A tryptophan on a short helical stretch marks this site on the target, a MaoC family dehydratase from Actinomycetota. Beside it lie proline-bearing loops and several charged side chains. The binder was an 85-residue minibinder. All complexes described here were modeled, and the binding outcomes are predictions drawn from those models rather than measurements.

Target sequence: MATILNGPEAVRAAVGTEIGVSSWHTVTQDDIDRFAQVTGDDQWIHVDAERAAATPFGGTIAHGLFTLGLGPKFAYELFDLQGFAFGLNYGYDRVRFPAPLPVGSRVRMRALLARVEDVPGGIQLTVTQTFEREGHEKPVCVADFLMRLYSA

Starting binder: GVEIKFMDDFSEYEKRKARKLARELVDDAIDELDEENGEEGDYDVYAYISKRPYGLVNIFILIIDEDGEESYYEYTISLEDVLNQ

Co-folded model of the target and the binder:
Amino acid sequence: MATILNGPEAVRAAVGTEIGVSSWHTVTQDDIDRFAQVTGDDQWIHVDAERAAATPFGGTIAHGLFTLGLGPKFAYELFDLQGFAFGLNYGYDRVRFPAPLPVGSRVRMRALLARVEDVPGGIQLTVTQTFEREGHEKPVCVADFLMRLYSA
Amino acid sequence: GVEIKFMDDFSEYEKRKARKLARELVDDAIDELDEENGEEGDYDVYAYISKRPYGLVNIFILIIDEDGEESYYEYTISLEDVLNQ
């Protein structure tokens, strides 16, 4: 169920809150292979199941950037920003990949609205995205996502 | 314990140099984890050394703590720099 935030005042009022936690997504080798093909990052630990079988994972791991790239997919589950003319995916302040995400793992995203600040013509949101692997305490990705929302 | 594995063909000289570098990187990573945790931990460590195009060497380091939590580090270094240790 998506959280609806209608207009700048609703967004400001939600600062410091967890906007939501997504459903679980299963990481597949097919998706990792597609990401590797598109990006050219085809290192053995991502795409070579036979060589990766020798690791403690017993298989491959996803690229850190693959995990980060799931962010928009998860965000569509979490919040619906209304009352703005348009929004801009502005970037990130910080991204870290503290722990691996093995193939077959389930991953989800928590979204915390950490900060809202004024910019010309609108507001900028900092959303802290925490990507969690099922059964593990340490996140597989932490990112401070920057979104700009402009008034009509 | 620390386990170091070569995923591609390396000469014995290359292996000796790469092992030395990998051990230094492992020590640095463990120091960082101990600082974050505020205490010395007990870890199982796995390092995987492979070759990449353009004369590069890749070192993956996986560290597993007593609670089963995993930390992952990746380094890419020219073979020339590895050998000039």

The binder met the site mainly with three β-strands, with an early loop reaching the target's Trp44 and Arg51. Each variant was built on, and compared with, the best design up to that point, called the parent sequence.

## Positions 48 and 64

With Tyr48→Ser and Ile64→Met, the binder was predicted to bind more weakly. Tyr48 had rested against the target's Trp44 and Thr55, whereas serine reached only Trp44. Methionine did not keep the contact Ile64 had made with target Pro56. Both substitutions thinned the packing, so either could have been responsible.

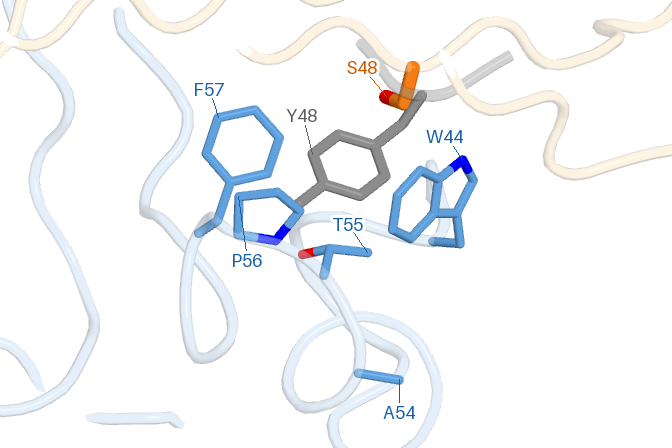
Tyr48→Ser near target Trp44, Thr55 and Pro56, with the old side chain in gray, the new one in orange and target residues in blue. Each close-up shows one of several predicted models, with close polar atoms joined by dashes; the text counts only contacts that most of the models share.

## Position 62

Leu62→His was expected to reduce affinity. Histidine, on the binder's third strand, touched the same target residues as leucine, Pro56 and Phe57. The cost probably lay in putting a flat, polar ring against a nonpolar surface.

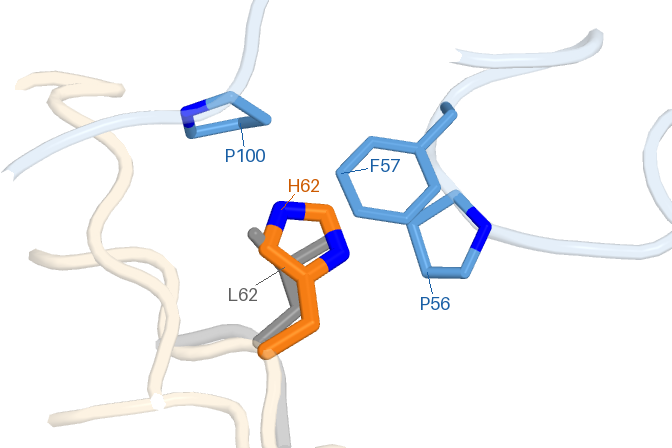
Leu62→His beside target Pro56, Phe57 and Pro100.

## Positions 48 and 70

Combining Tyr48→Glu with Glu70→Arg gave a variant predicted to bind far more weakly, and it could not be placed reliably on the target. In the parent sequence, Tyr48 had covered target Trp44 and Thr55, and Glu70 had formed a salt bridge with target Arg133. A carboxylate near the tryptophan and a positive charge facing the arginine were both plausible liabilities.

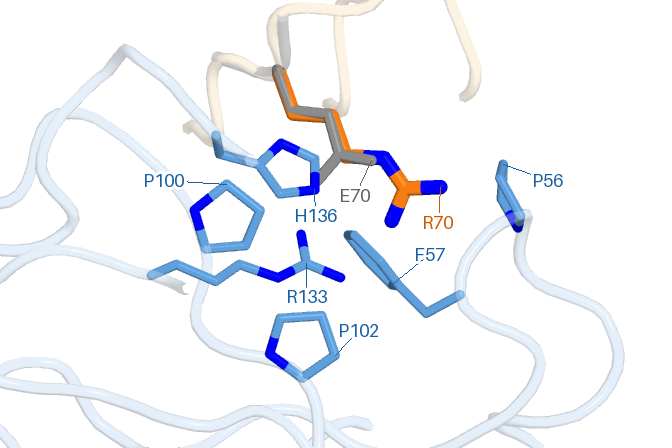
Glu70→Arg near target Pro100 and Arg133, with the variant superimposed on the earlier design's pose.

## Positions 24 and 70

The variant carrying Glu24→Lys and Glu70→Gln was predicted to bind more tightly and became the parent sequence. Position 24, on the binder's helix, made no lasting target contact either way. Gln70 still lay against target Pro100, and a hydrogen bond to Arg133 replaced the salt bridge. A neutral amide may be cheaper to bury there, but both substitutions also made the binder less negative, and their effects could not be separated.

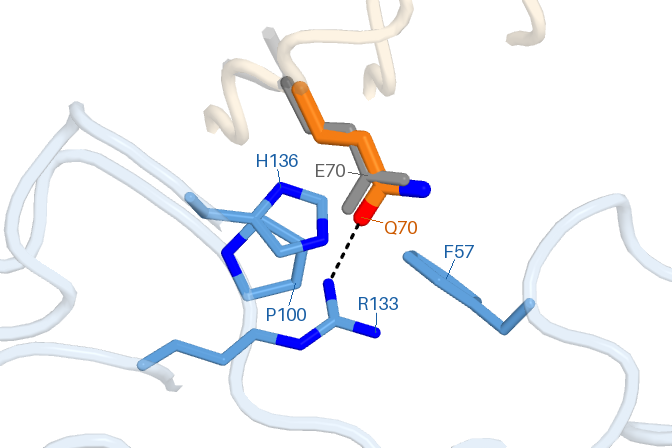
Glu70→Gln among target Phe57, Pro100, Arg133 and His136.

## Position 7

Predicted binding weakened with Met7→Tyr. Tyrosine kept this loop position against the target's Trp44 and Arg51, but the backbone hydrogen bond to Arg51 disappeared, as did the bond from binder Glu74 to target Gln43. The stiffer, bulkier side chain may have shifted how the binder sat.

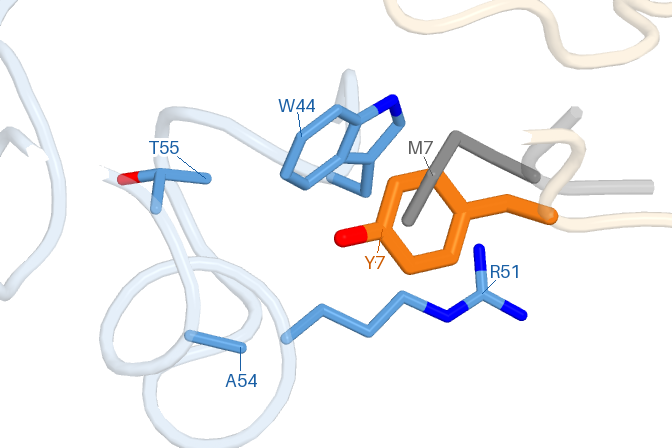
Met7→Tyr next to target Trp44 and Arg51.

## Positions 58 and 70

Asn58→His together with Gln70→Ser left the expected affinity about unchanged, and the parent sequence was retained. Histidine preserved the hydrogen bond to target Gln43 and added packing against it. Serine stayed on target Pro100 but no longer bonded to Arg133. Nearby, binder Phe60 traded target Trp44 for Ile61, Tyr72 gained target Phe97, and Glu74 let go of Gln43. Gains and losses may have canceled.

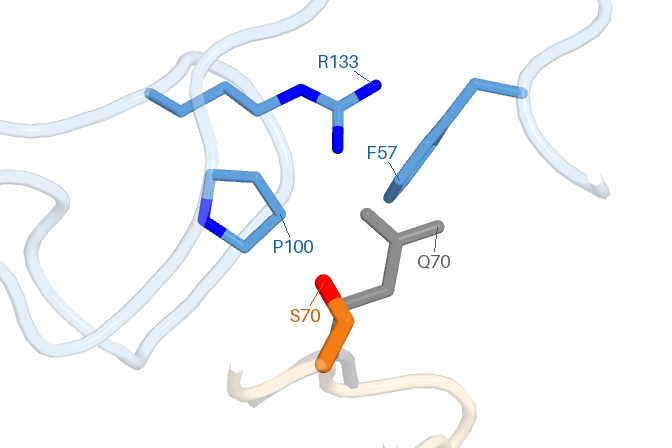
Gln70→Ser with target Phe57, Pro100 and Arg133.

## Positions 50 and 71

Ser50→Phe and Ser71→Trp were expected to reduce affinity sharply, and no dependable binding arrangement emerged. Ser50 had only grazed the target's Trp44, while Ser71 had hydrogen-bonded to its Lys138. Crowding by one or both large rings was a reasonable guess, though there were no reliable new contacts to check it against.

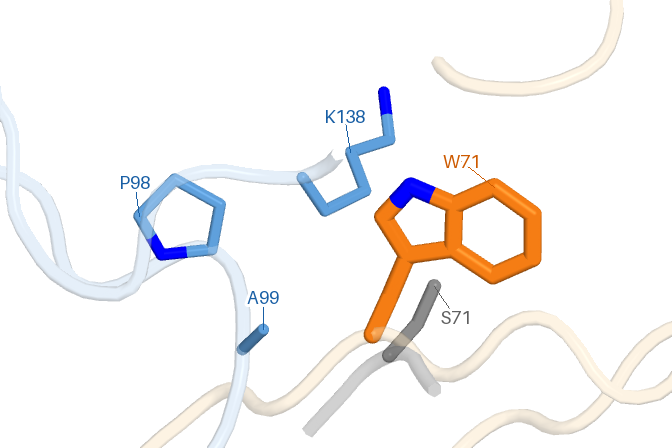
Ser71→Trp near target Pro98, Ala99 and Lys138.

## Positions 60 and 62

A binder with Phe60→Val and Leu62→Glu was predicted to bind much more weakly. Phe60 had packed against target Trp44 and Ile45, but valine merely brushed Gln43. Glutamate lost target Pro56 and set a charge against Phe57, a likely penalty because that ring cannot replace the water around a carboxylate. Binder Glu69 and Tyr72 also slipped off target His136 and Ala99, respectively.

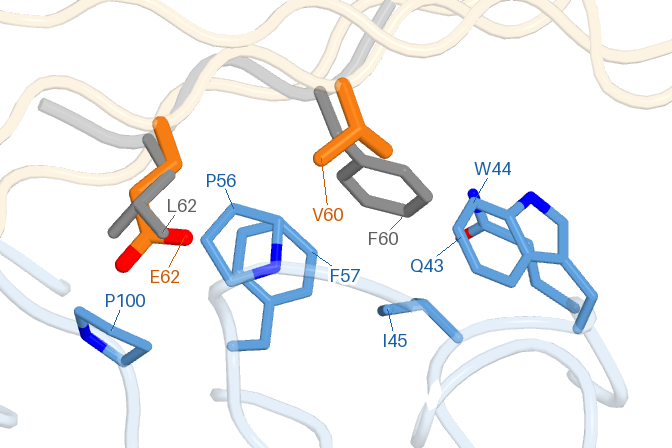
Leu62→Glu and Phe60→Val facing target Gln43, Trp44, Ile45, Pro56 and Phe57.

## Position 60

On its own, Phe60→Asn was expected to enhance affinity, and it was carried forward. Asparagine gave up the ring's packing on target Trp44 and Ile45 and formed a hydrogen bond with Gln43. This part of the third strand apparently did better with a polar partner for the glutamine than with hydrophobic bulk, something the earlier valine could not have supplied.

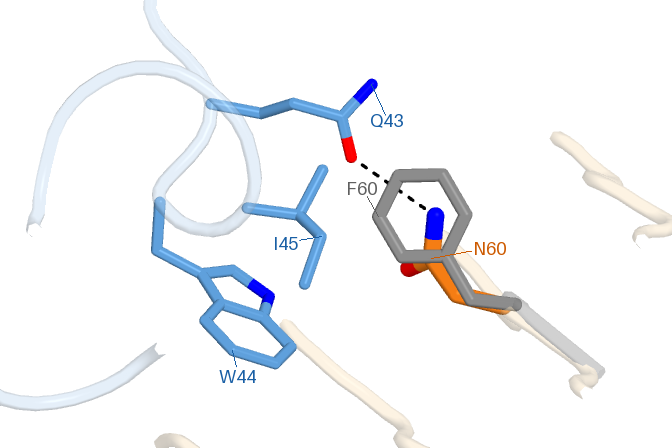
Phe60→Asn beside target Gln43, Trp44 and Ile45.

## Positions 46 and 71

Introducing Tyr46→Leu and Ser71→Leu reduced the predicted affinity. Leu46 lay on target Pro56, as the tyrosine had. Leu71 leaned against target Lys138 but could not reproduce serine's hydrogen bond. That lost bond was the more visible change, although the ring at 46 may also have mattered.

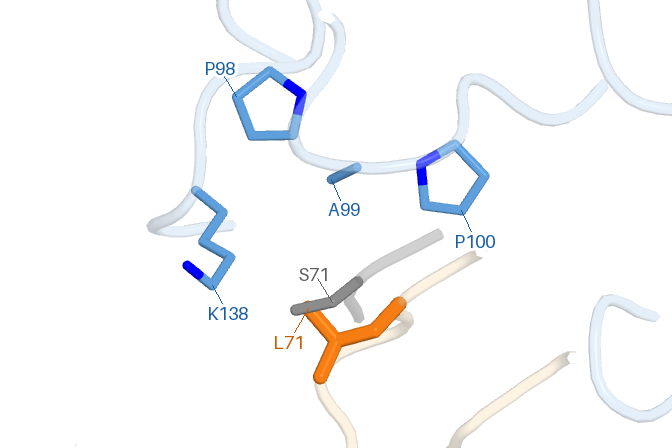
Ser71→Leu near target Lys138 and the Pro98–Pro100 loop.

## Positions 62 and 72

Much weaker binding was predicted for Leu62→Pro with Tyr72→Trp. Proline still touched target Pro56 and Phe57, but it lacks a backbone NH and generally disrupts β-sheets. Tyr72 had nestled among target Phe57, Ile61, Ala99 and Pro100 while its backbone bonded to that of Pro98. Tryptophan reached Ile45 but lost Ala99 and the backbone bond, and binder Asn58 lost its bond to target Gln43. Either substitution could have disturbed the sheet's fit.

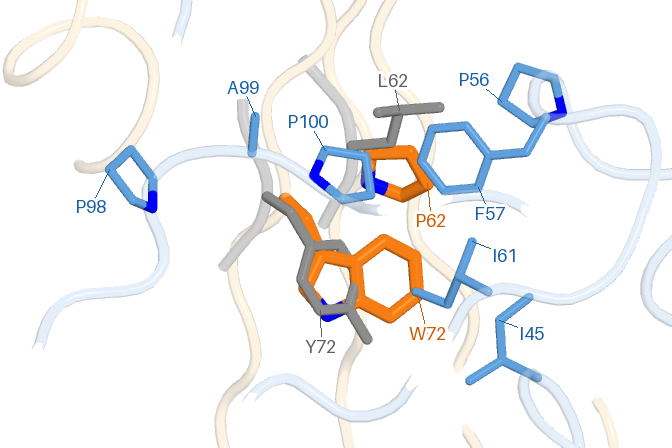
Tyr72→Trp and Leu62→Pro against target Ile45, Pro56, Phe57, Ile61 and Pro98–Pro100.

## Positions 52 and 69

The pair Arg52→Tyr and Glu69→Thr was predicted to bind about as tightly as the parent sequence and was not adopted. Tyrosine stayed against target Gln43 without arginine's salt bridge to Asp42. Threonine simply touched target Lys138, giving up glutamate's packing on His136 and Glu137 and its bonds to the backbone of Glu137 and Lys138. Binder Asn58 switched from bonding with Gln43 to packing on it, and Asn60 gained target Ile45. The lost polar interactions seemed dispensable, at least in this combination.

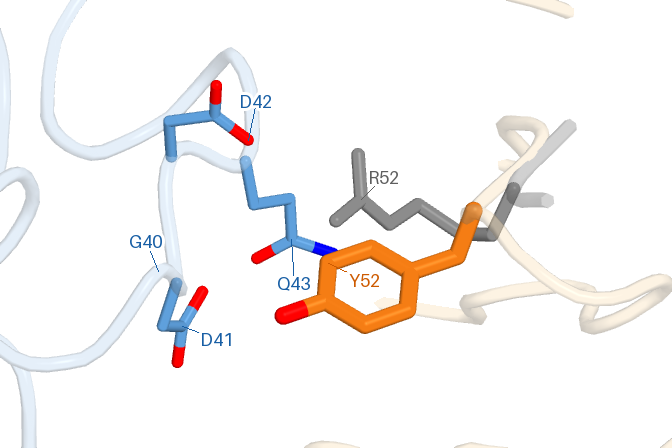
Arg52→Tyr beside target Asp42 and Gln43.

## Positions 48 and 70

Tyr48→Leu plus Gln70→Leu was expected to reduce affinity. Leu48 kept target Trp44 and Thr55 and also reached Phe57, while Leu70 kept Pro100 but lost the hydrogen bond to Arg133. The serine variant had lacked that bond too without a net penalty, so a nonpolar group beside the arginine, or the missing ring at 48, may have counted as well.

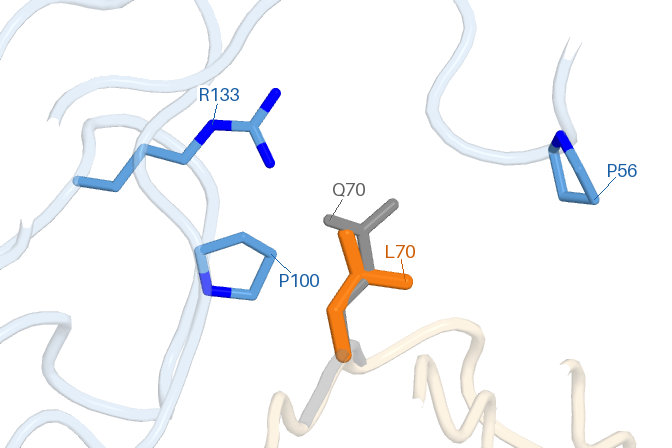
Gln70→Leu near target Pro56, Pro100 and Arg133.

## Positions 70 and 72

With Gln70→Glu and Tyr72→Lys, the binder was predicted to bind more weakly. Glutamate restored the salt bridge to target Arg133 and touched Phe57 and His136 as well as Pro100. Lysine held on to target Ile61, Pro100 and the Pro98 backbone bond, but lost Phe57 and Ala99. Binder Asn58 also stopped bonding to target Gln43. Replacing a well-packed ring with a charge looked costly, though the glutamate may have shared the blame.

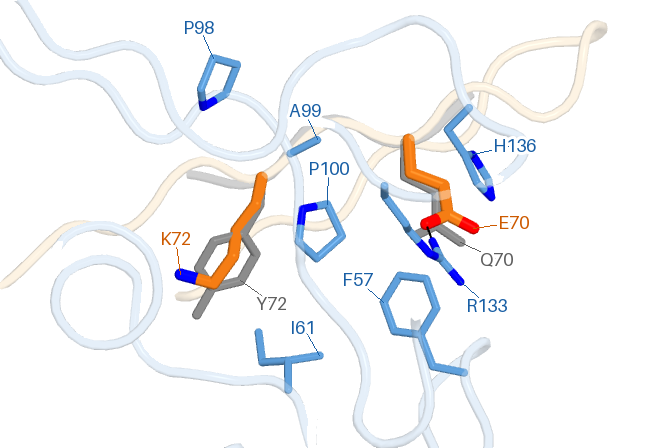
Gln70→Glu and Tyr72→Lys among target Phe57, Ile61, Pro98–Pro100, Arg133 and His136.

## Positions 5 and 73

Lys5→Glu and Tyr73→Phe were together expected to enhance affinity, and this variant became the parent sequence. Neither position, on the first and fourth strands respectively, touched the target consistently before or after. Binder Leu62 did gain a contact with target Pro100, perhaps through a small adjustment of the sheet, but the contacts did not otherwise explain the improvement.

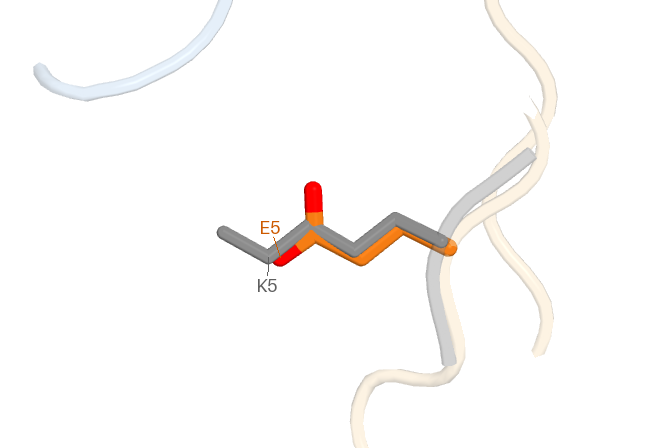
Lys5→Glu, with no target residue close enough to be drawn.

## Position 62

Leu62→Phe was predicted to bind more weakly. Leucine had spanned target Pro56, Phe57 and Pro100, whereas the ring kept Phe57 and exchanged the prolines for Ile45 and Ile61. Binder Tyr48 and Tyr72 both lost Phe57, although Ile64 gained target Pro56 and Asp8 formed a salt bridge with target Arg51. The larger side chain seemed to displace its neighbors, suggesting that shape mattered here along with hydrophobicity.

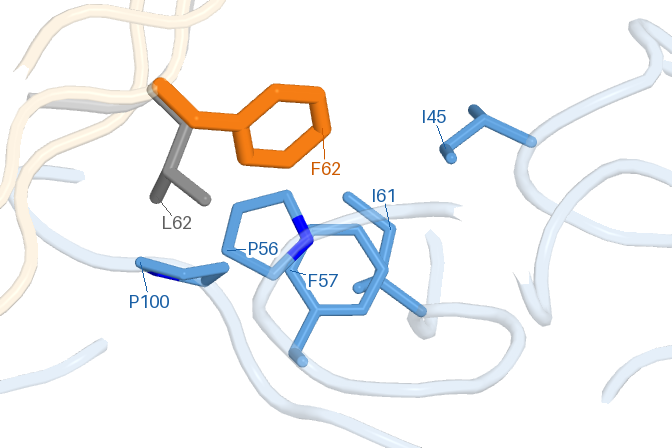
Leu62→Phe amid target Ile45, Pro56, Phe57, Ile61 and Pro100.

## Position 62

A large drop in affinity was expected from Leu62→Arg. Of leucine's target partners, arginine retained only Phe57. Binder Ile64 and Gln70 gained contacts with that ring, while Glu69 came away from target His136 and Glu137. As with glutamate, a charge was probably hard to accommodate on this nonpolar patch.

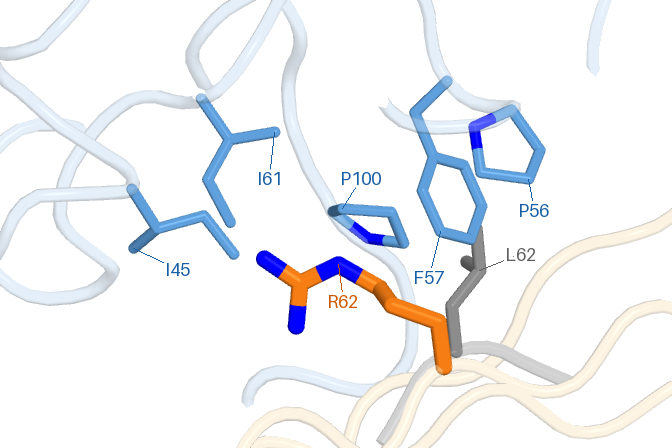
Leu62→Arg near target Pro56, Phe57, Ile61 and Pro100.

## The resulting design

The best design carried Lys5→Glu, Glu24→Lys, Phe60→Asn, Glu70→Gln and Tyr73→Phe. It was predicted to bind far more tightly than the starting binder, with a confidently modeled interface.

Final binder: GVEIEFMDDFSEYEKRKARKLARKLVDDAIDELDEENGEEGDYDVYAYISKRPYGLVNINILIIDEDGEQSYFEYTISLEDVLNQ

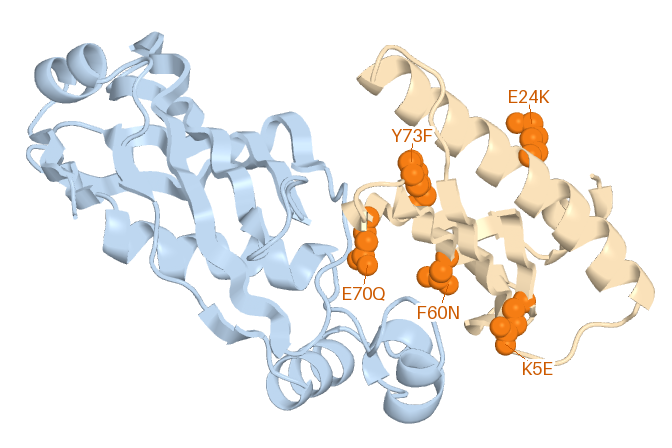
The whole final complex, with the target in pale blue, the binder in pale orange and side chains that differ from the start as orange spheres.

## What this target wants

The predictions favored closely fitted packing around the target's Phe57 and neighboring prolines. Binder position 62 preferred leucine, with histidine, phenylalanine and arginine each faring worse as single substitutions. Tyrosines at 48 and 72 flanked it, covering target Trp44 and Thr55 on one side and Ile61 and the Pro98–Pro100 loop on the other. Tyr46 added packing on target Pro56. All three tyrosines looked worth keeping, although they were only ever changed in double substitutions. Methionine was preferred to tyrosine at 7, against target Trp44 and Arg51.

Around that core, the models favored modest polar side chains. Binder Asn60 joined Asn58 and Glu74 in bonding to target Gln43, Gln70 met target Arg133, and Ser71 met target Lys138. Of these, only Asn60 was shown to help in isolation. Positions 52, 58 and 69 appeared more forgiving.

The predictions argued against charge or proline at 62 and, less certainly, against charge at 48 or 72, arginine at 70 and large rings at 50 and 71. Adding a salt bridge or more hydrophobic bulk was no guarantee of tighter modeled binding.